# Fitting a nanobody to a PAAR domain protein from Massilia glaciei

A site made of a helix, a strand and several loops poses a mixed chemical problem. Nonpolar side chains need cover from water, while any backbone group or charge that becomes buried needs a polar partner. Here such a site belonged to a PAAR domain-containing protein from Massilia glaciei, and the binder was a 113-residue nanobody. Every structure and outcome below was computed rather than measured.

Target sequence: MFEEETRRFLAESEAASAYRPVKKLHAAVTIGSRTRRGGEVVTASTGIEVLVGERRLRVACVGDLVRYPDGSESTITTGAGVAVCYRGRPIAVVGSDLANGDVITESLQASYQITRHGSEPVIAGVL

Starting binder: DVQLQASGGGSVQAGGSLRLSCVASQNLSSSVVRGWYRQVPGSQRERVALIRHYILMYAGSVEGRFTISRDNAKNSIYLQMNNLKPEDSAVYYCRAFRSGSYWGQGTQVTVSS

Modelled complex:
């Protein structure tokens, strides 16, 4: 399990350094990220963090919660696919769907981008 | 070739803190993945934490207690270890990933109950 995650982390880093035309970028979603209907991501169940200035923002995944001003909640249902997972749960990205039909529209970070090459999803962390 | 020098290990009581340092022999870009592994005798080395650019990744067993960081001016990465448990006792190794894998010499961490 840890060796597989390490291999993916390394492969993604090496692919980024080998330069490939990037067709589309999807920012990984963190706690605090916003949705189209005004929700906020309030849980982040990965061990992945992104530094933004002095802040350490934890990356969210499928199954994490979004809370609305009226107190209602929804869950993240889609992410970067099976290729970009933490402990079997896909990483959430800008564009991820929620169970209530909402969608994540913003992330609080820009350093961790999920990229695509050709017609297939790229493994997470390819930068 | 890159040489890595790890230091900062020692003995502490459970609940204590330690800070490990790893200095690289040459300036490494923030795009080079670096991190910490640990090994208990008779077991495989296990990943503890990785850093690349501003992205940090932690093993579940240390999440919330350990913090990896980088100081580019000193060509160093660090591992701040808080709320240490006897299960954290191991030899800790730093690692850098370029066209292969480079390892530092280990530093022993011993946590007594």
């Amino acid at each position: 399990m840890f060796e597989e995650e390490t291999r993916r982390f390394l492969a993604e880093s090496e692919a980024a350094s080998a330069y490939r035309p990037v067709k589309k970028l999807h920012a990984a979603v963190t706690i605090g990220s916003r949705t189209r209907r005004g929700g906020e991501v309030v849980t982040a169940s990965t061990g992945i963090e992104v530094l933004v200035g002095e802040r350490r923002l934890r990356v969210a995944c499928v199954g994490d919660l979004v809370r609305y001003p009226d107190g209602s909640e929804s869950t993240i249902t889609t992410g970067a696919g099976v290729a970009v997972c933490y402990r079997g749960r896909p990483i959430a990205v800008v564009g991820s769907d929620l169970a209530n039909g909402d969608v994540i529209t913003e992330s609080l970070q820009a350093s961790y981008q999920i990229t695509r090459h050709g017609s297939e999803p790229v493994i997470a962390g390819v930068l | 070739d890159v040489q890595l020098q790890a230091s900062g290990g020692g003995s502490v009581q459970a609940g204590g803190s330690l800070r490990l340092s790893c200095v690289a022999s040459q300036n490494l870009s923030s795009s080079v993945v670096r991190g910490w592994y640990r090994q208990v005798p008779g077991s495989q080395r296990e990943r503890v934490a990785l850093i690349r650019h501003y992205i940090l990744m932690y093993a579940g067993s240390v999440e919330g207690r350990f913090t990896i960081s980088r100081d580019n001016a000193k060509n160093s990465i660090y591992l701040q270890m808080n709320n240490l448990k006897p299960e954290d006792s191991a030899v800790y190794y730093c690692r850098a990933f370029r066209s292969g894998s480079y390892w530092g010499q280990g530093t022993q961490v011993t946590v007594s109950s």

Residues are numbered sequentially along each chain, not by an antibody scheme.

At the start, the binder's CDR2 loop lay along a target strand, with binder Y54, L56 and Y58 forming backbone hydrogen bonds to target L51, E49 and G47, respectively. Binder V33, L50, R52, M57 and F97 rested against the target's N-terminal helix, around F9 and L10. Each candidate was made from the best design so far and compared with it. All changes refer to the binder.

## 1. R52→Q + Y58→F

Introduced into CDR2, R52→Q + Y58→F gave a predicted affinity that was roughly conserved. R52 had touched target F9 and hydrogen-bonded to S13, whereas the shorter glutamine only grazed target P121. F58 kept the backbone bonds to target G47 and Y86 and added packing against E49. The binder shifted, losing the salt bridge from its R47 to target E5. Gains and losses may have cancelled, and the starting design was retained.

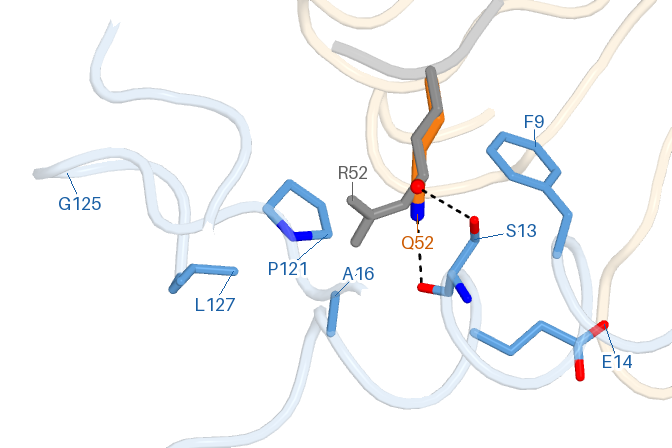
R52→Q near target F9, S13 and P121, with the old side chain gray, the new one orange and target residues blue. The close-ups each come from a single predicted structure, whose polar contacts are dashed; some don't hold up in repeat predictions, and the text doesn't count them.

## 2. M57→Y

The modelled grip of the M57→Y variant on the target tightened. In CDR2, methionine had lain against target F9 and I48; tyrosine instead met the loop residues Y86 and L127. As the binder moved, the backbone of its G60 gained a hydrogen bond to target Y86, while its V33 and R47 lost contacts with the helix. A broad aromatic ring plausibly suited the loops well enough to outweigh those losses. This became the best design so far.

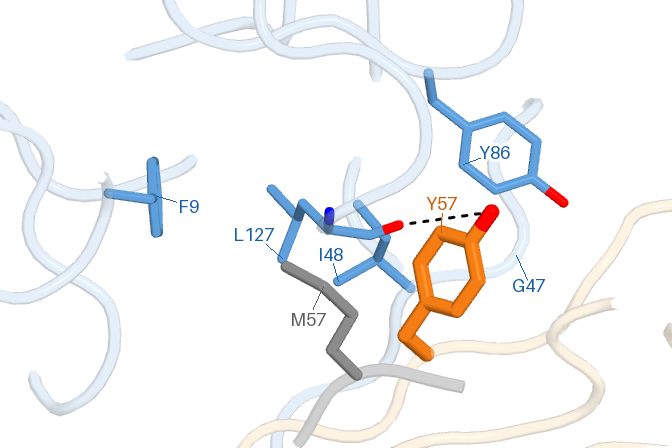
M57→Y among target F9, I48, Y86 and L127.

## 3. Y58→F + S99→Y

The predicted interaction between the target and the Y58→F + S99→Y variant suffered greatly. Y58 had bonded through its backbone to target G47 and Y86, while S99, in CDR3, had no stable contact. No reliable complex emerged, leaving the cause unclear, and both changes were discarded.

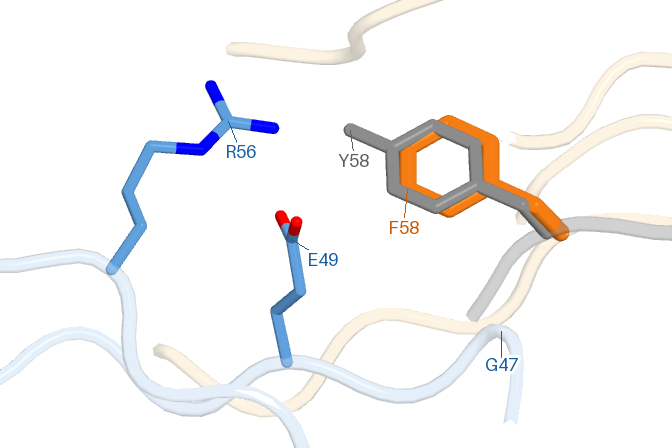
Y58→F, overlaid on the earlier design's pose, beside target G47, E49 and R56.

## 4. Y54→W + I55→M

Placed in CDR2, Y54→W + I55→M severely compromised the predicted affinity. Y54 had lain against target L51 and S111, and I55 against target Y112. A larger ring and a more flexible neighbour may have fitted poorly at this end of the strand, but the candidate could not be positioned with confidence. It was set aside.

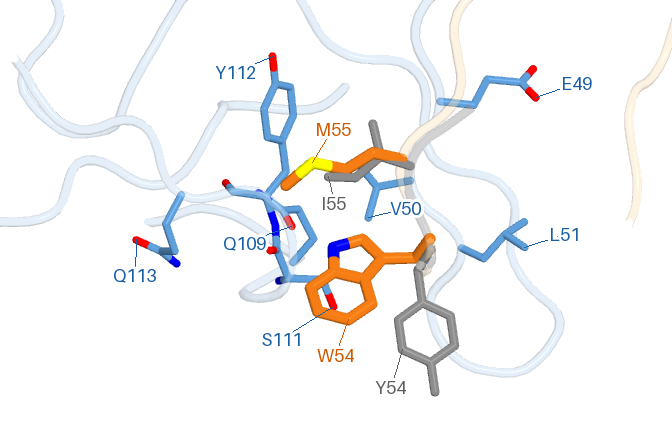
Y54→W + I55→M, overlaid on the earlier design's pose, near target L51, S111 and Y112.

## 5. I55→L + Y58→V

The grip of the I55→L + Y58→V variant was predicted to loosen sharply. Leucine moved the branch point of the side chain touching target Y112, and valine removed the ring from the residue paired with target G47. Without a dependable model of the complex, neither could be singled out, and neither was kept.

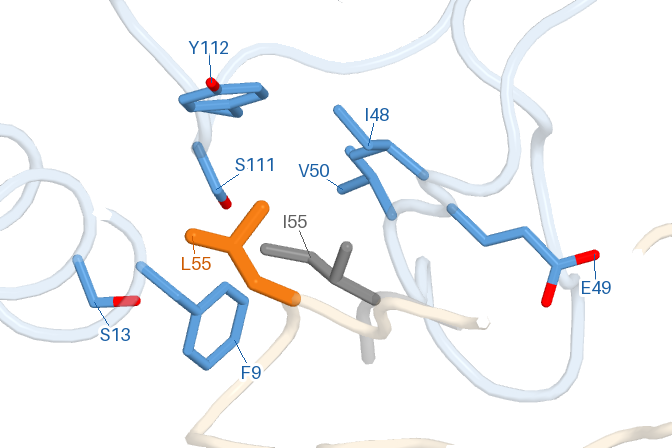
I55→L near target I48, V50 and Y112.

## 6. Y57→M + S99→Y

With Y57→M + S99→Y, the computed interaction suffered. The binder shifted as residue 57 left target Y86 and L127 and returned to F9 and I48. Y99, like the serine before it, found no lasting partner. The result was consistent with undoing the gain of candidate 2, although Y99 may have contributed. Y57 and S99 stayed.

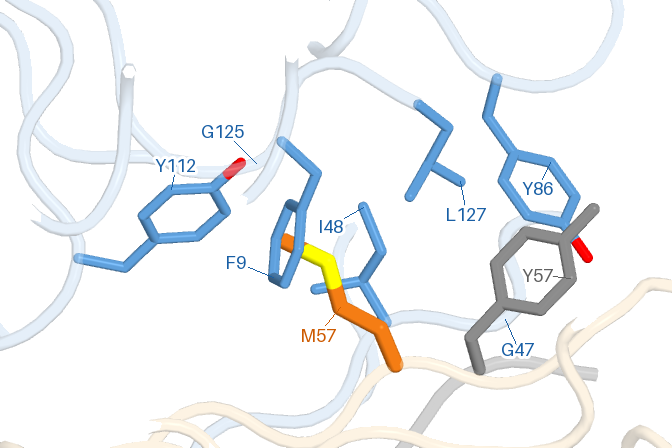
Y57→M among target F9, I48, Y86 and L127.

## 7. L56→N + Y57→F

Together, L56→N + Y57→F gave a predicted affinity that was badly compromised. L56 had covered target E49 and L51, and Y57 had met target Y86 and L127. A polar amide is a poor substitute for leucine against a nonpolar neighbour, but the missing hydroxyl at 57 could also have mattered. The binding geometry was uncertain, and the pair was dropped.

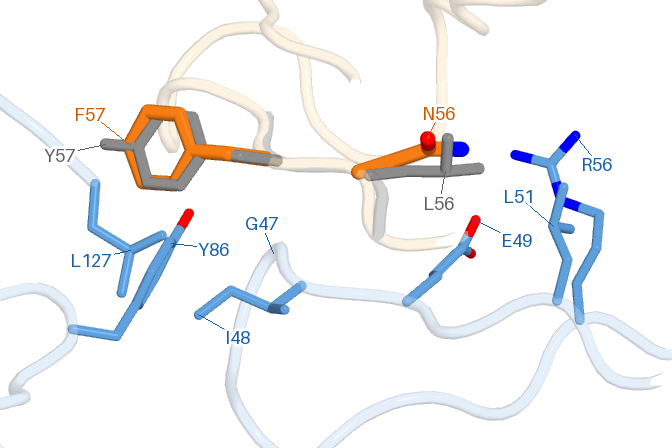
L56→N + Y57→F, overlaid on the earlier design's pose, near target E49, L51, Y86 and L127.

## 8. Y58→F

The modelled grip of the Y58→F variant loosened greatly, and no trustworthy arrangement was found. Only a hydroxyl had been removed, which could by itself account for the result of candidate 3. Yet the bonds from Y58 to target G47 and Y86 used its backbone, so they did not explain the loss. Candidate 1 had tolerated this change alongside Q52 and M57, suggesting that context mattered. Y58 was retained.

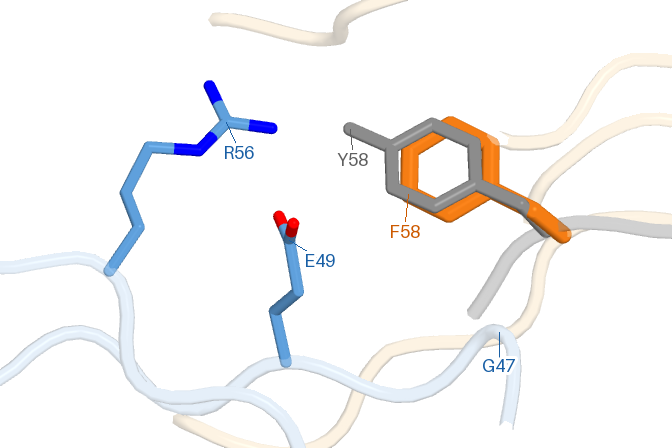
Y58→F, overlaid on the earlier design's pose, with target G47, E49 and R56.

## 9. Y54→Q + L56→I

The predicted interaction between the target and the Y54→Q + L56→I variant benefited. Both residues kept their backbone bonds to the strand and their packing on target L51, although residue 54 lost its packing on target S111 and residue 56 on E49. In the shifted complex, binder Y58 settled against target E49, and the backbone of framework residue I68 bonded to target R56.

Isoleucine, branched at its β-carbon, favors an extended backbone and may have steadied the pairing, while glutamine reduced the bulk at 54. Their contributions could not be separated. Both were carried forward in the new best design so far.

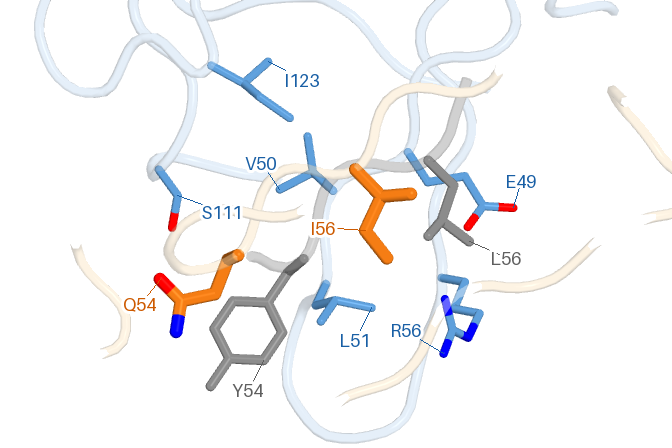
Y54→Q + L56→I beside target E49, L51 and S111.

## 10. Y58→F + G100→N

Introduced into this design, Y58→F + G100→N greatly compromised the predicted affinity. F58 preserved its backbone bonds and its packing on target G47 but no longer packed on E49. Residue 100, in CDR3, had no steady contact before or after, and binder R52 gained one with target L10. These small differences hardly explained so large a loss. Neither change was adopted.

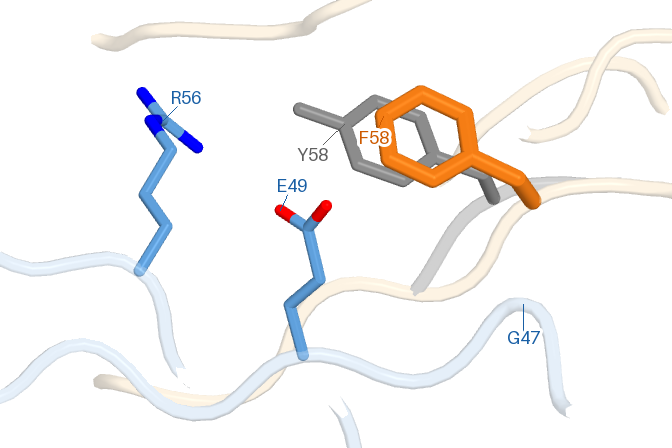
Y58→F next to target G47, E49 and R56.

## 11. I55→W + A59→K

The grip of the I55→W + A59→K variant was computed to loosen drastically. I55 had rested on target Y112, and A59 had only brushed target Y86. Both CDR2 replacements were much larger, and lysine added a charge, so crowding was a possible cause. No credible complex was available to test that idea, and the candidate was abandoned.

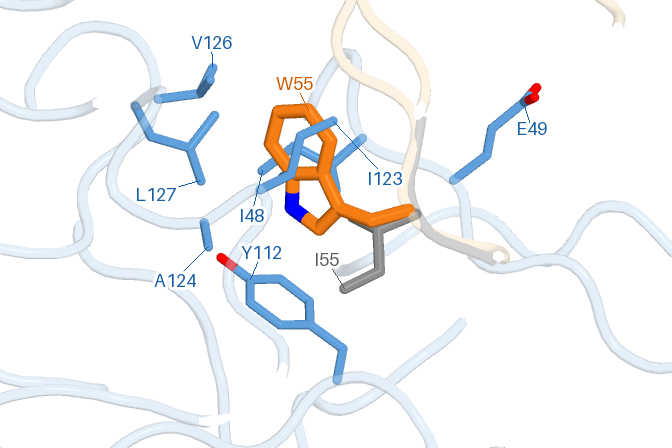
I55→W, overlaid on the earlier design's pose, near target I48, Y112 and V126.

## 12. Y58→F

With Y58→F alone, now alongside Q54 and I56, the predicted interaction suffered heavily. F58 kept its backbone bonds and its packing on target E49 but lost packing on G47. The binder shifted, and its Y37, L50 and R52 gained contacts with target T6, F9 and S17, respectively. New contacts thus did not guarantee a better prediction. Tyrosine stayed, although the role of its hydroxyl remained unexplained.

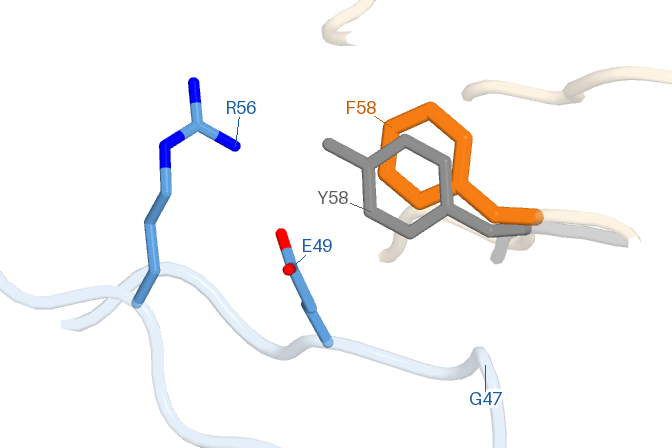
Y58→F alongside target G47, E49 and R56.

## 13. L50→M + I55→Y

Made together in CDR2, L50→M + I55→Y gave a predicted affinity that was severely compromised. The original compact, branched side chains had touched target V126 and Y112, respectively. Longer replacements may have disturbed that fit, but the binder's placement was too uncertain to tell. L50 and I55 were kept.

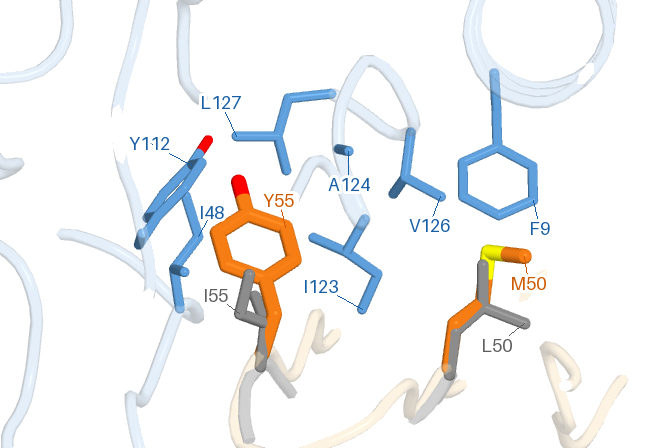
L50→M + I55→Y, overlaid on the earlier design's pose, near target F9, Y112 and V126.

## 14. L50→F + Y58→R

The modelled grip of the L50→F + Y58→R variant loosened markedly, with no reliable binding geometry. Phenylalanine added bulk where leucine had met target V126. Arginine replaced the ring lying on target G47 and E49, and its charge may have been unwelcome near target R56 and R58. Either change could have been responsible, and both were rejected.

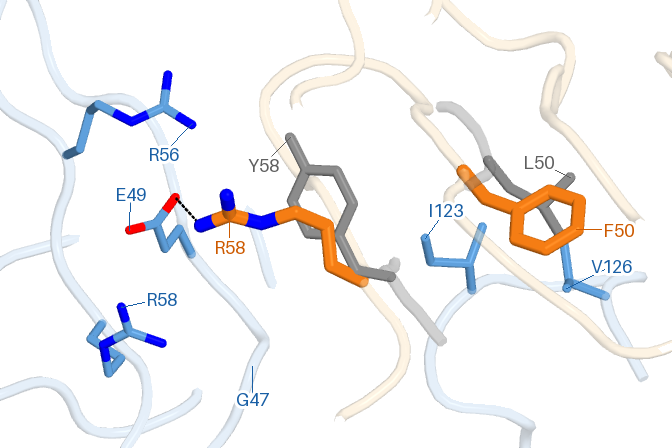
L50→F + Y58→R near target E49, R56, R58 and V126.

## 15. Y57→D

The computed interaction between the target and the Y57→D variant suffered. Aspartate touched target F9 instead of Y86, and the backbone bond from binder G60 to target Y86 disappeared, although binder I56 gained packing on target E49. A short, charged side chain presumably could not replace the ring against Y86. Methionine had also missed that residue, supporting this reading. Y57 remained.

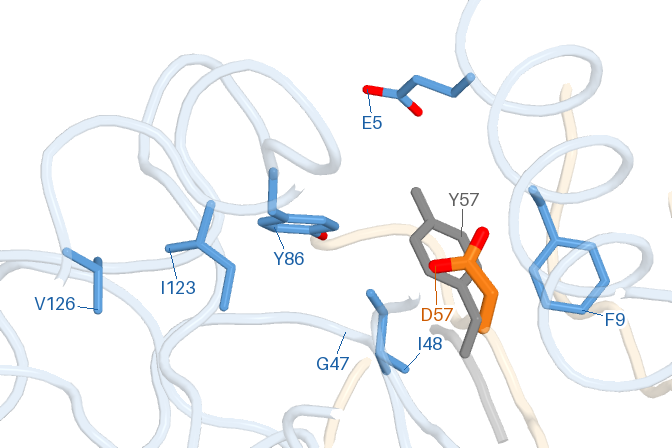
Y57→D among target F9, I48 and Y86.

## 16. R52→S + Y57→D

Combined, R52→S + Y57→D compromised the predicted affinity. Serine lost the faint contact that R52 had made with target V122, and D57 merely skimmed target G47 and I48. Binder I56 again gained target E49, and binder G60 again lost its bond to target Y86. The resemblance to candidate 15 suggested that aspartate was the main liability. The pair was not kept.

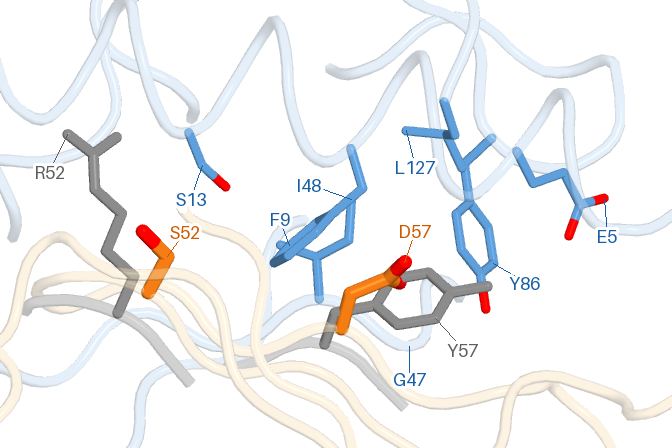
R52→S + Y57→D near target F9, S13, G47, I48 and Y86.

## 17. I56→Y + Y58→H

The grip of the I56→Y + Y58→H variant was predicted to loosen greatly. Both positions had paired with the target backbone, at E49 and G47. A bulky ring beside target L51, or a smaller, more polar one over E49, may have upset that pairing. No convincing complex showed which, and the best design so far stood.

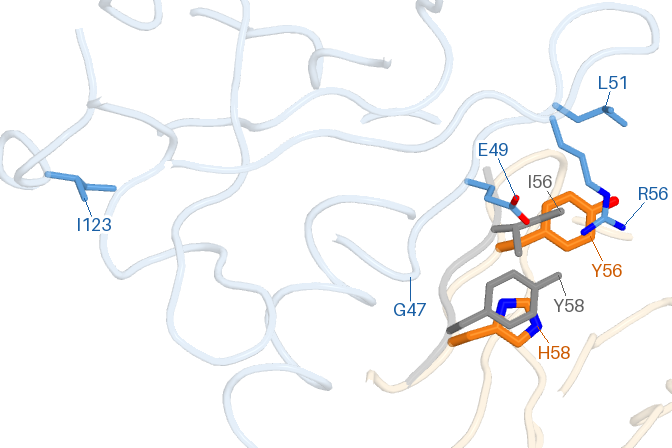
I56→Y + Y58→H, overlaid on the earlier design's pose, beside target G47, E49 and L51.

## 18. H53→G + F97→G

The predicted interaction between the target and the H53→G + F97→G variant benefited. In CDR2, H53 had made no stable contact, and glycine just reached target L51. In CDR3, residue 97 only grazed target L10 before and after. Elsewhere, binder L50 packed on target F9, and the side chain of binder Q54 bonded to the backbone of target L51. Removing two little-used rings may have let their neighbours settle, though neither change was tested alone. Both were kept.

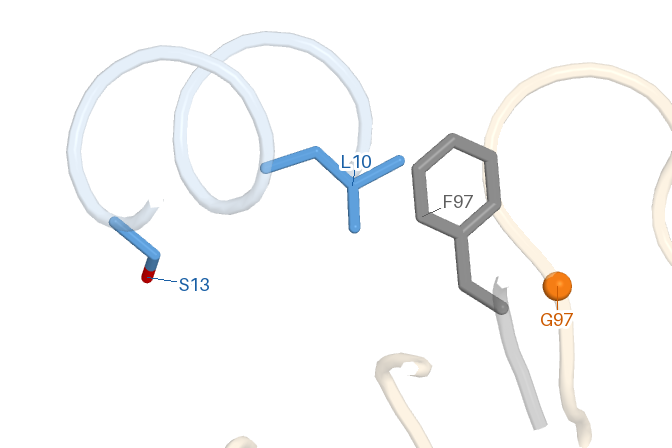
F97→G near target L10 and S13.

## What the predictions favor at this site

Candidate 18 was the best design overall, carrying H53→G + Y54→Q + L56→I + M57→Y + F97→G. Its predicted binding was far better than that of the starting design, although the modelled interface was only moderately confident.

Final binder: DVQLQASGGGSVQAGGSLRLSCVASQNLSSSVVRGWYRQVPGSQRERVALIRGQIIYYAGSVEGRFTISRDNAKNSIYLQMNNLKPEDSAVYYCRAGRSGSYWGQGTQVTVSS

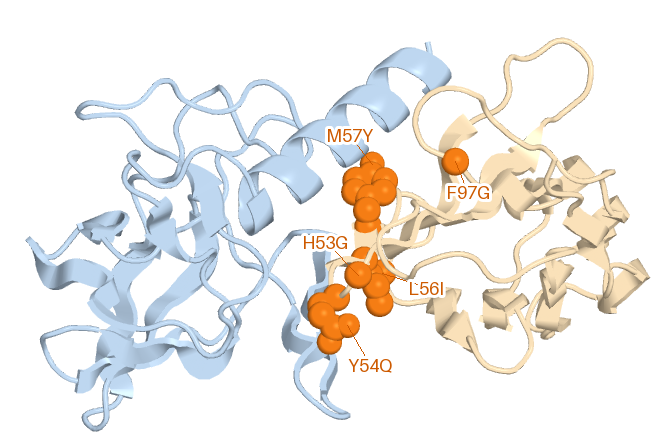
The whole final complex, with the target pale blue, the binder pale orange and the side chains that differ from the start as orange spheres.

The predictions favored a CDR2 that paired through its backbone with target L51, E49 and G47, using binder positions 54, 56 and 58. The preferred side chains were a hydrogen-bonding glutamine at 54 and a branched, nonpolar isoleucine at 56, adopted as a pair, with isoleucine at 55 against target Y112. Single changes gave the firmest evidence: tyrosine at 57, against target Y86 and L127, outperformed methionine and aspartate, and once it was present, tyrosine at 58 far outperformed phenylalanine.

On the helix, the final model placed nonpolar binder V33 and L50 against target F9, and Y37 and W103 against target F2. Binder arginines met the acidic residues: R47 with target E5, R95 with E3, and R52 and R98 with E14. Binder E63 paired with target R58. Most of these positions were never varied, so their importance was not established.

The predictions argued against aspartate at 57 and against replacing Y58. More tentatively, because the evidence came from paired changes, they disfavored replacing L50 or I55, tryptophan at 54, and asparagine or tyrosine at 56. They favored compact side chains around the strand pairing, tyrosines at 57 and 58, and glycines together at 53 and 97, where the larger residues had been making little contact.